# Fitting a nanobody to a DUF5615 family PIN-like protein

A lone tyrosine lies among aliphatic and acidic side chains on a mostly helical patch of the target, a DUF5615 family PIN-like protein from an uncultured Jannaschia species. The binder is a 114-residue nanobody, numbered sequentially along its chain. All structures and outcomes here are inferred from computer predictions rather than measured.

Target sequence: MKLLFDQNLGHRLPLRLADLFPGSTQVRLIDLDRAPDTDIWENAAQEGFAIATRDVDLAEIATLRGAPPLVVWLRGGNSSTAAVEAALRARYVDIVAAEESGAACVEVWW

Starting binder: QVQLVETGGGLVQPGGSLRLSCTASGFTISDKIMTWYRQAPGKQRELVAVITANGGTTNYTDSVRGRFTISRDNTKNMVYLQMNSLKPEDTAVYYCNVQGSKSWGQGTQVTVSS

The two are predicted to dock like this:
């Protein structure tokens, strides 16, 4: 399972999580950092990413359009790279289960 | 032929232990994230445990955390699931797999009953 991180998350997250989420990237690394949320959502669906984001607008798109892609909505207050990494590691099984069940969104709190 | 064979299931009393083994043939597991799933009758298959390729990270579904331990031996091309403090709700067919694969082996039956 691979993640597309939005531009507001640490650009080193794909590398730091490569053991659990190989093939992950960030929107800036694929020239989508200035794209509308709908273009990001469509690219993720086409390329087989789940989207990792703190943005409610992407979670809202997921609610309206359904899976794929799964949106992993990061709802913790601490947005440091280390906190986000720890949260994604802790919830890995739940995130995979959400994708396998065809869920549109999974909320990750910390 | 690419194959995963699960063994070590059986009948055990509540509170007992079992160790499941998974042997891969036709490919090497050394660069793969490996998983255990289970499927109880009438339920969907659920992810139970995961281990990274180098064995540095493991994770578990909440219902088994602290009771089950996934491990691997890349030199033998094998994955293991140590199951302790077994409960009746752990009764299922257990499968190992490569993360993301939709090809399943026969599995091994675990039955926890007094």
């Amino acid at each position: 399972m691979k993640l597309l991180f939005d531009q507001n998350l640490g650009h080193r997250l794909p590398l730091r999580l490569a053991d659990l989420f190989p093939g992950s990237t960030q929107v800036r690394l694929i020239d989508l950092d200035r794209a509308p949320d709908t273009d990001i959502w469509e690219n993720a669906a086409q390329e087989g990413f789940a989207i990792a984001t703190r943005d409610v607008d992407l979670a809202e798109i997921a609610t309206l359009r359904g899976a794929p892609p799964l949106v992993v909505w990061l709802r913790g207050g601490n947005s440091s790279t280390a906190a986000v990494e720890a949260a994604l590691r802790a919830r890995y099984v739940d995130i995979v289960a959400a994708e396998e069940s065809g869920a549109a969104c999974v909320e990750v709190w910390w | 032929q690419v194959q995963l064979v699960e063994t070590g299931g059986g009948l055990v009393q509540p509170g007992g232990s079992l160790r499941l083994s998974c042997t891969a043939s036709g490919f090497t597991i050394s660069d793969k994230i490996m998983t255990w799933y289970r499927q109880a009758p009438g339920k969907q298959r659920e992810l139970v445990a995961v281990i990274t390729a180098n064995g540095g990270t493991t994770n578990y579904t909440d219902s088994v955390r602290g009771r089950f331990t996934i491990s691997r031996d890349n030199t033998k091309n094998m994955v293991y699931l140590q199951m302790n403090s077994l409960k009746p709700e752990d009764t299922a067919v257990y499968y190992c797999n490569v993360q993301g694969s939709k090809s399943w082996g026969q599995g091994t039956q675990v039955t926890v009953s007094s």

That tyrosine, target Y92, meets binder V50 in CDR2. From the binder's framework, L47 rests against target V93 and V96, and Y37 hydrogen-bonds to target E100. Each variant is compared with the baseline, the best design up to that point.

## I33->L and Q99->E

Q: Are I33->L and Q99->E together harmful or helpful?

A: Very harmful, the prediction suggests. Binder I33 in CDR1 lies against target L20 and P22, while binder Q99 in CDR3 hydrogen-bonds to the backbone of target M1. The variant finds no reliable placement. Altered branching or an added negative charge near an acidic surface could be responsible.

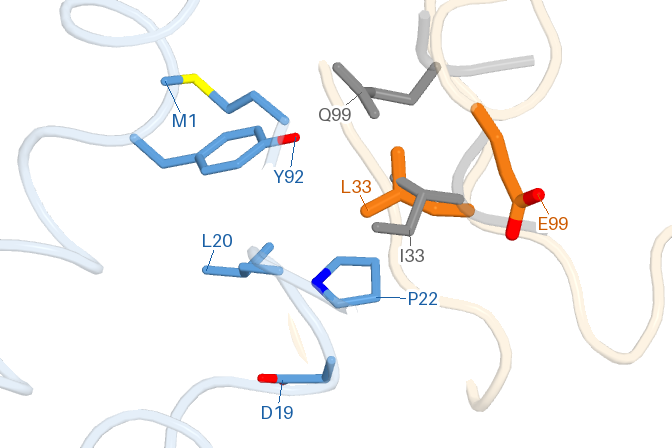
I33->L and Q99->E near target M1, L20 and P22, with old side chains gray, new ones orange and target residues blue. Here and below, any dashes link polar atoms that lie close in one sampled model; the text follows the consensus of the predictions, so the two can differ.

## N59->H

Q: Could you check whether N59->H gives the target a stronger partner than the baseline?

A: No, a far weaker one is predicted. Binder N59 in CDR2 hydrogen-bonds to the backbone of target R89 and touches V93. With histidine, the complex becomes uncertain, perhaps because a ring is too bulky so near the helix.

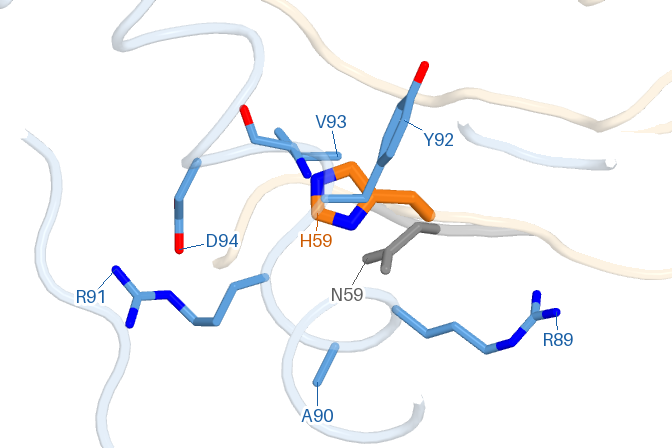
N59->H laid onto the earlier pose, beside target R89, Y92 and V93.

## I33->L and T52->V

Q: Do I33->L and T52->V strengthen the binder's hold on the target?

A: No, modelled binding gets much weaker. Binder T52 in CDR2 sits against target D19 and L20, next to the patch that binder I33 covers. Both substitutions are conservative, yet no convincing complex emerges. The blame cannot be divided, though I33->L now appears in two losing variants.

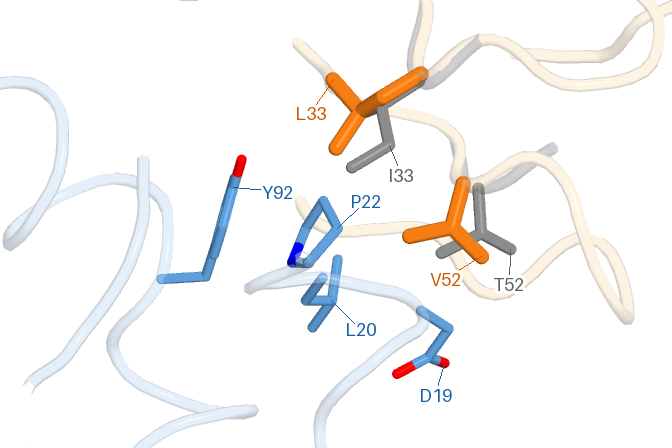
I33->L and T52->V laid onto the earlier pose, near target D19, L20 and P22.

## I33->R and G56->S

Q: Is combining I33->R with G56->S harmful or helpful?

A: Neither, by prediction, so the baseline stays. Binder residue 33 leaves target L20 and P22, reaches V96 and forms salt bridges with E99 and E100. The nanobody repositions, gaining some contacts and losing others. Its residue 56, in CDR2, has no lasting target contact as glycine or serine.

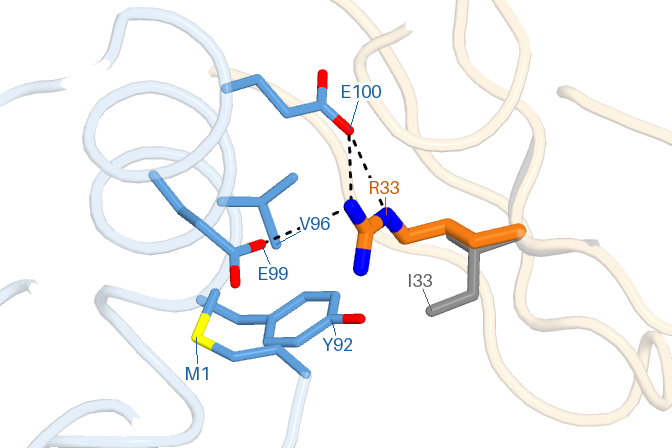
I33->R near target V96, E99 and E100, with the old binder laid onto the new pose.

## N59->Y

Q: Would N59->Y give the target a stronger partner?

A: No, a much weaker one is expected. Tyrosine replaces the small binder amide that reaches the backbone of target R89, and no dependable pose results. As with histidine, crowding is a plausible cause.

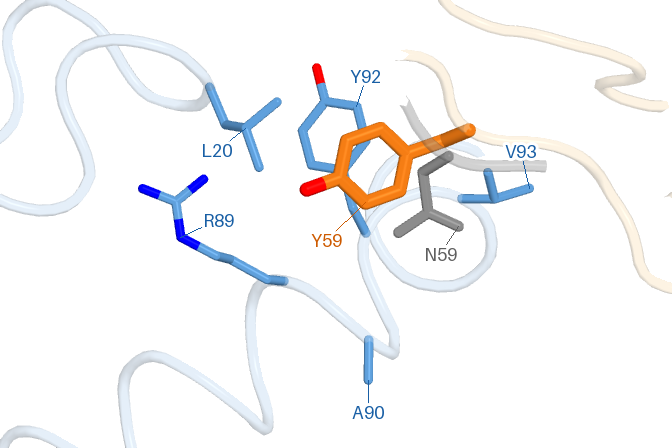
N59->Y beside target R89, Y92 and V93.

## T52->I

Q: Does T52->I strengthen the binder's grip?

A: No, predicted binding falls sharply. Isoleucine keeps threonine's branching but is longer and has no hydroxyl. The binder loses its defined position, possibly because the space beside target D19 and L20 is tight.

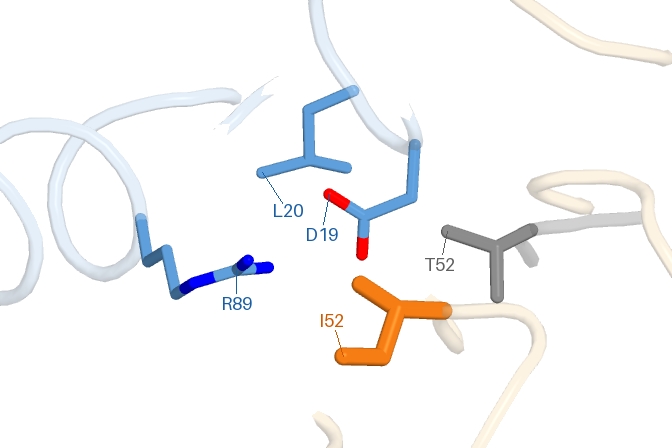
T52->I next to target D19 and L20.

## T52->H

Q: Is T52->H harmful or helpful?

A: Apparently very harmful in the computed complex. Histidine puts a polar ring where the binder's threonine meets target D19 and L20, and the docking becomes unreliable. Two larger residues of different chemistry now fare badly here, which suggests a size limit.

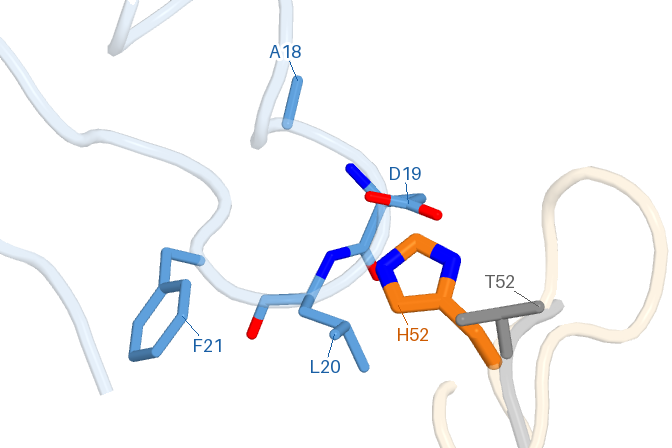
T52->H laid onto the earlier pose, by target D19 and L20.

## K32->Y and T57->N

Q: Can you check whether K32->Y with T57->N makes a stronger partner?

A: It makes a far weaker one, as modelled. Binder K32 in CDR1 has no persistent target contact, whereas binder T57 in CDR2 hydrogen-bonds to target D19 and R89 and touches L20. The variant has no trustworthy pose. Disturbing those bonds is a likely cause, but K32->Y could also affect its own loop.

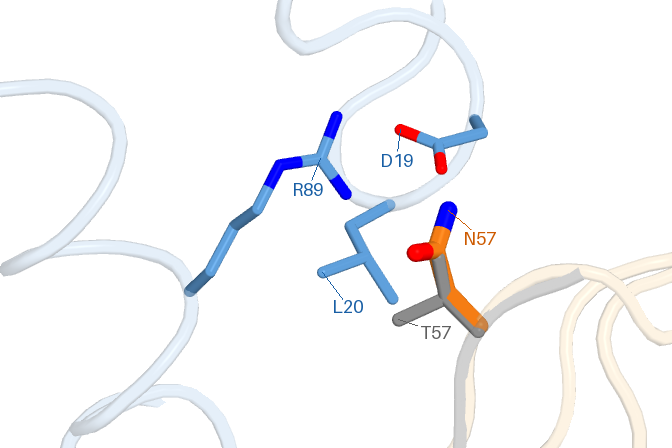
T57->N laid onto the earlier pose, near target D19, L20 and R89.

## T57->Y and N59->K

Q: Do T57->Y and N59->K strengthen the hold on the target?

A: No, binding is predicted to weaken greatly. Both original binder residues hydrogen-bond to target R89, and the variant never settles into a clear complex. Both replacements are larger, and lysine brings positive charge near that arginine, so either may be at fault.

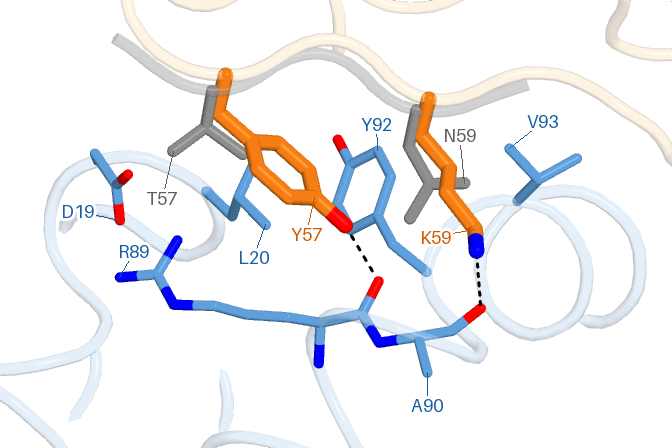
T57->Y and N59->K around target D19, R89 and V93.

## I33->R

Q: Is I33->R by itself harmful or helpful?

A: Helpful, according to the prediction, and it becomes the baseline. Binder R33 again trades target L20 and P22 for V96 and salt bridges to E99 and E100. Its hydrocarbon stem suits the valine, and its charged tip suits the glutamates.

As the nanobody moves, its L47 reaches target A97, its N59 meets Y92, and its G100 backbone hydrogen-bonds to E100. Binder T52 draws away from target D19 and L20, and binder Y37 fits less closely against E100. G56->S seems to cancel this benefit in the earlier pairing, for reasons the contacts do not reveal.

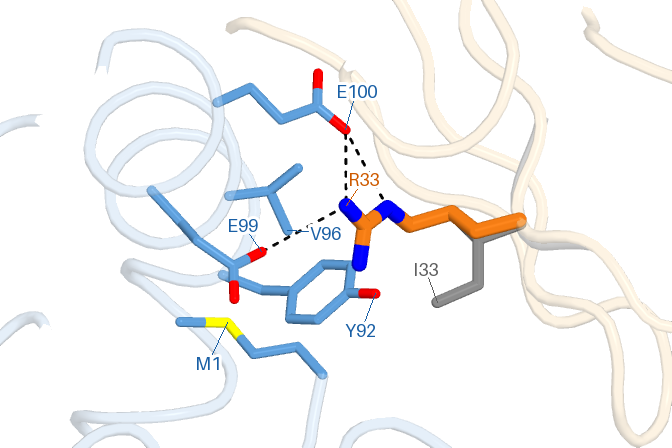
I33->R alone by target V96, E99 and E100, with the old binder laid onto the new pose.

## R33->K

Q: Would you check whether R33->K offers the target a stronger partner than the new baseline?

A: The computed partner is far weaker. Lysine keeps the charge, yet the binder has no secure placement. Spanning target E99 and E100 probably takes arginine's longer reach and broad, forked tip.

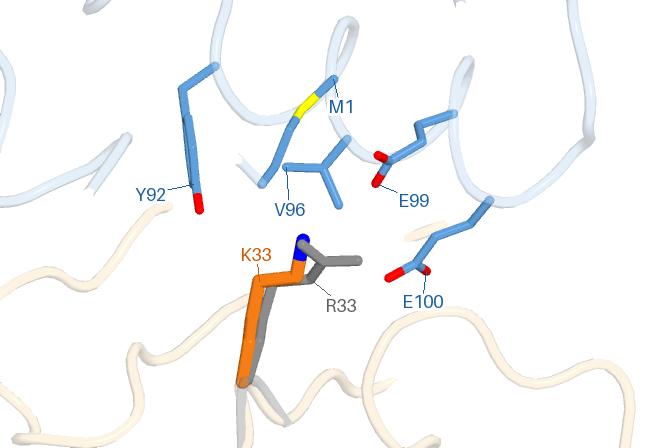
R33->K laid onto the earlier pose, facing target V96, E99 and E100.

## T52->V and N59->V

Q: Do T52->V and N59->V tighten the binder's hold?

A: Yes, predicted binding strengthens, and both substitutions join R33 in the baseline. Binder T52 only grazes target D19, L20 and Y92, but V52 nestles against L20 and P22, the nonpolar patch that I33 once covered. Binder V59 keeps the contact with target Y92 and gives up V93.

Binder R33 and Y37 now press against target E100, while binder T57 leaves L20 and the G100 backbone bond disappears. Compact nonpolar side chains plausibly suit these surfaces, though neither substitution can claim the gain alone. The earlier loss with T52->V comes alongside L33, so context may matter.

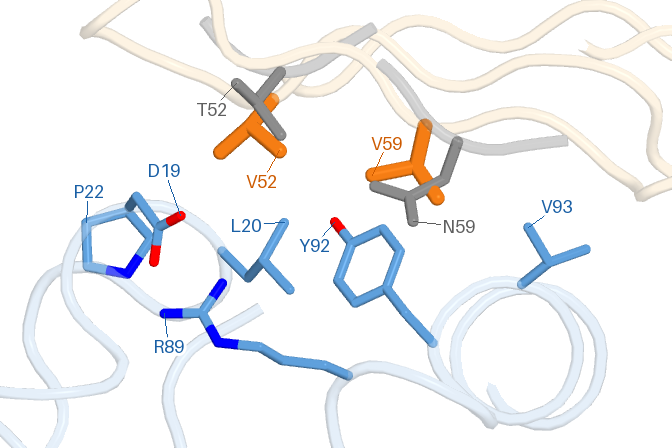
T52->V and N59->V with target L20, P22 and Y92.

## V50->P

Q: Is V50->P harmful or helpful?

A: Decidedly harmful, as modelled. Binder residue 50 still touches target Y92, and binder T57 and V59 regain L20 and V93, but R33 loosens against E100. These small changes hardly explain the drop. Proline lacks a backbone NH and may distort the strand leading into CDR2.

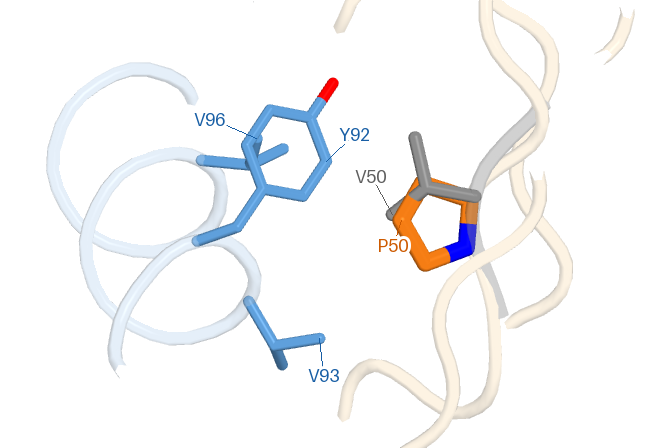
V50->P beside target Y92, V93 and V96.

## R33->E

Q: Could you see whether R33->E makes a stronger partner?

A: It is predicted to make a much weaker one. Glutamate reverses the charge that the binder presents to target E99 and E100, and no credible pose remains. Repulsion presumably replaces the salt bridges.

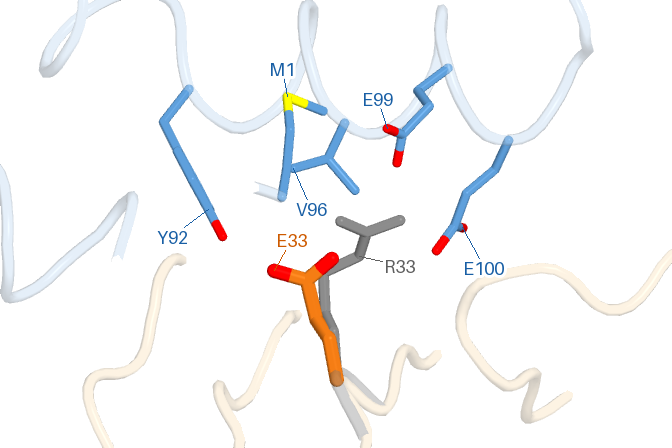
R33->E laid onto the earlier pose, opposite target E99 and E100.

## R33->Q

Q: Does R33->Q strengthen the hold on the target?

A: No, expected binding is far weaker. Binder Q33 hydrogen-bonds to target Y92 and the backbone of M1, but the salt bridges and the V96 contact are gone. Neutral hydrogen bonds appear to be a poor replacement.

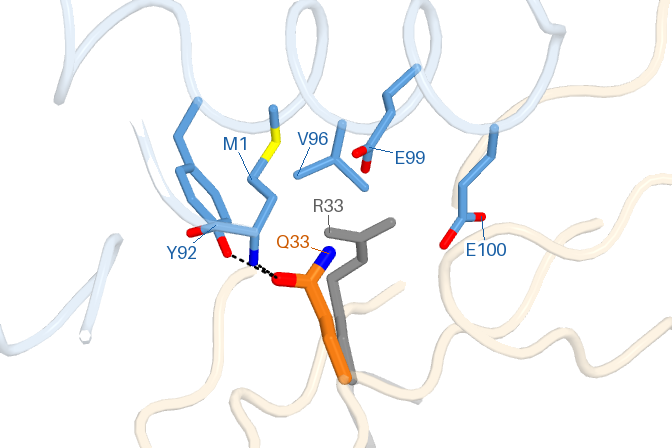
R33->Q among target M1, Y92, E99 and E100.

## T57->G and N97->S

Q: Are T57->G and N97->S harmful or helpful?

A: Harmful, the modelling indicates. Binder G57 still hydrogen-bonds to target D19, backbone to backbone, and binder residue 97 in CDR3 only brushes target E100 before and after. Binder V59 gains target L20, while R33 sits less snugly against E100. Glycine may loosen CDR2, but the two effects cannot be separated.

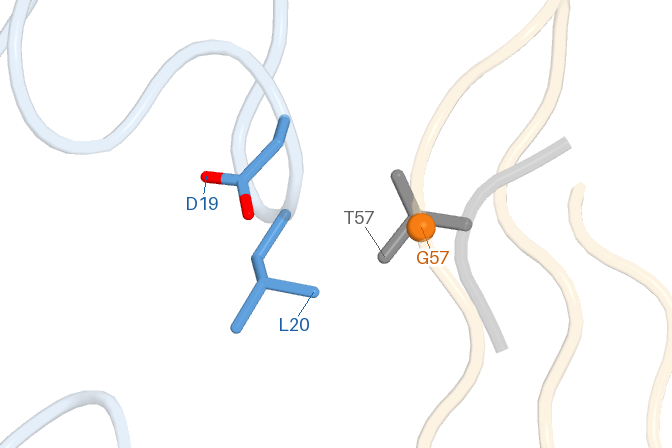
T57->G next to target D19 and L20.

## V52->A

Q: Finally, could you check whether V52->A gives the target a stronger partner?

A: No, a far weaker one in the prediction. Binder V52 covers target L20 and P22, whereas alanine scarcely reaches D19 and L20. Binder R33 also eases off target E100, and added contacts from binder T57 and V59 do not compensate. Alanine seems too small to fill the patch.

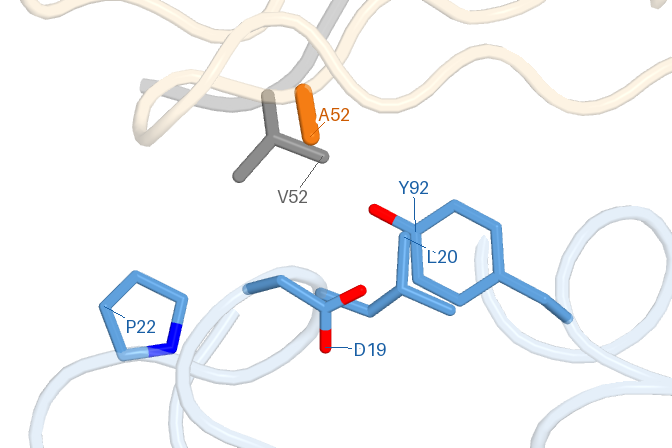
V52->A near target D19, L20 and P22.

## What this target wants from a binder

The best design carries I33->R, T52->V and N59->V. It is predicted to bind far better than the starting nanobody, with moderate confidence in the modelled interface.

Final binder: QVQLVETGGGLVQPGGSLRLSCTASGFTISDKRMTWYRQAPGKQRELVAVIVANGGTTVYTDSVRGRFTISRDNTKNMVYLQMNSLKPEDTAVYYCNVQGSKSWGQGTQVTVSS

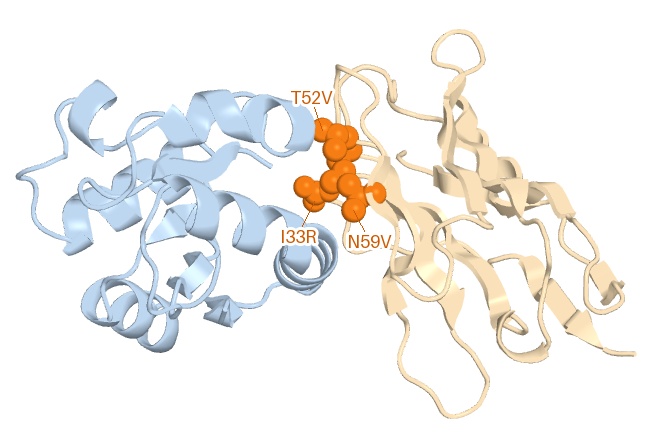
The final complex, with the target pale blue, the binder pale orange and the side chains that differ from the start as orange spheres.

The predictions favor arginine at binder position 33, lying along target V96 and pairing with E99 and E100. Lysine, glutamine and glutamate all fall well short of it.

They also favor compact nonpolar side chains in CDR2, with V52 against target L20 and P22, and V50 and V59 against Y92. Binder T57 hydrogen-bonds to the backbone of target D19. In the framework, Y37 bonds to target E100 and L47 covers V93, V96 and A97, though no variant tests either.

The choices to avoid, by these predictions, are proline at binder position 50, alanine at 52 and, at least in the starting pose, isoleucine or histidine at 52 and aromatic rings at 59.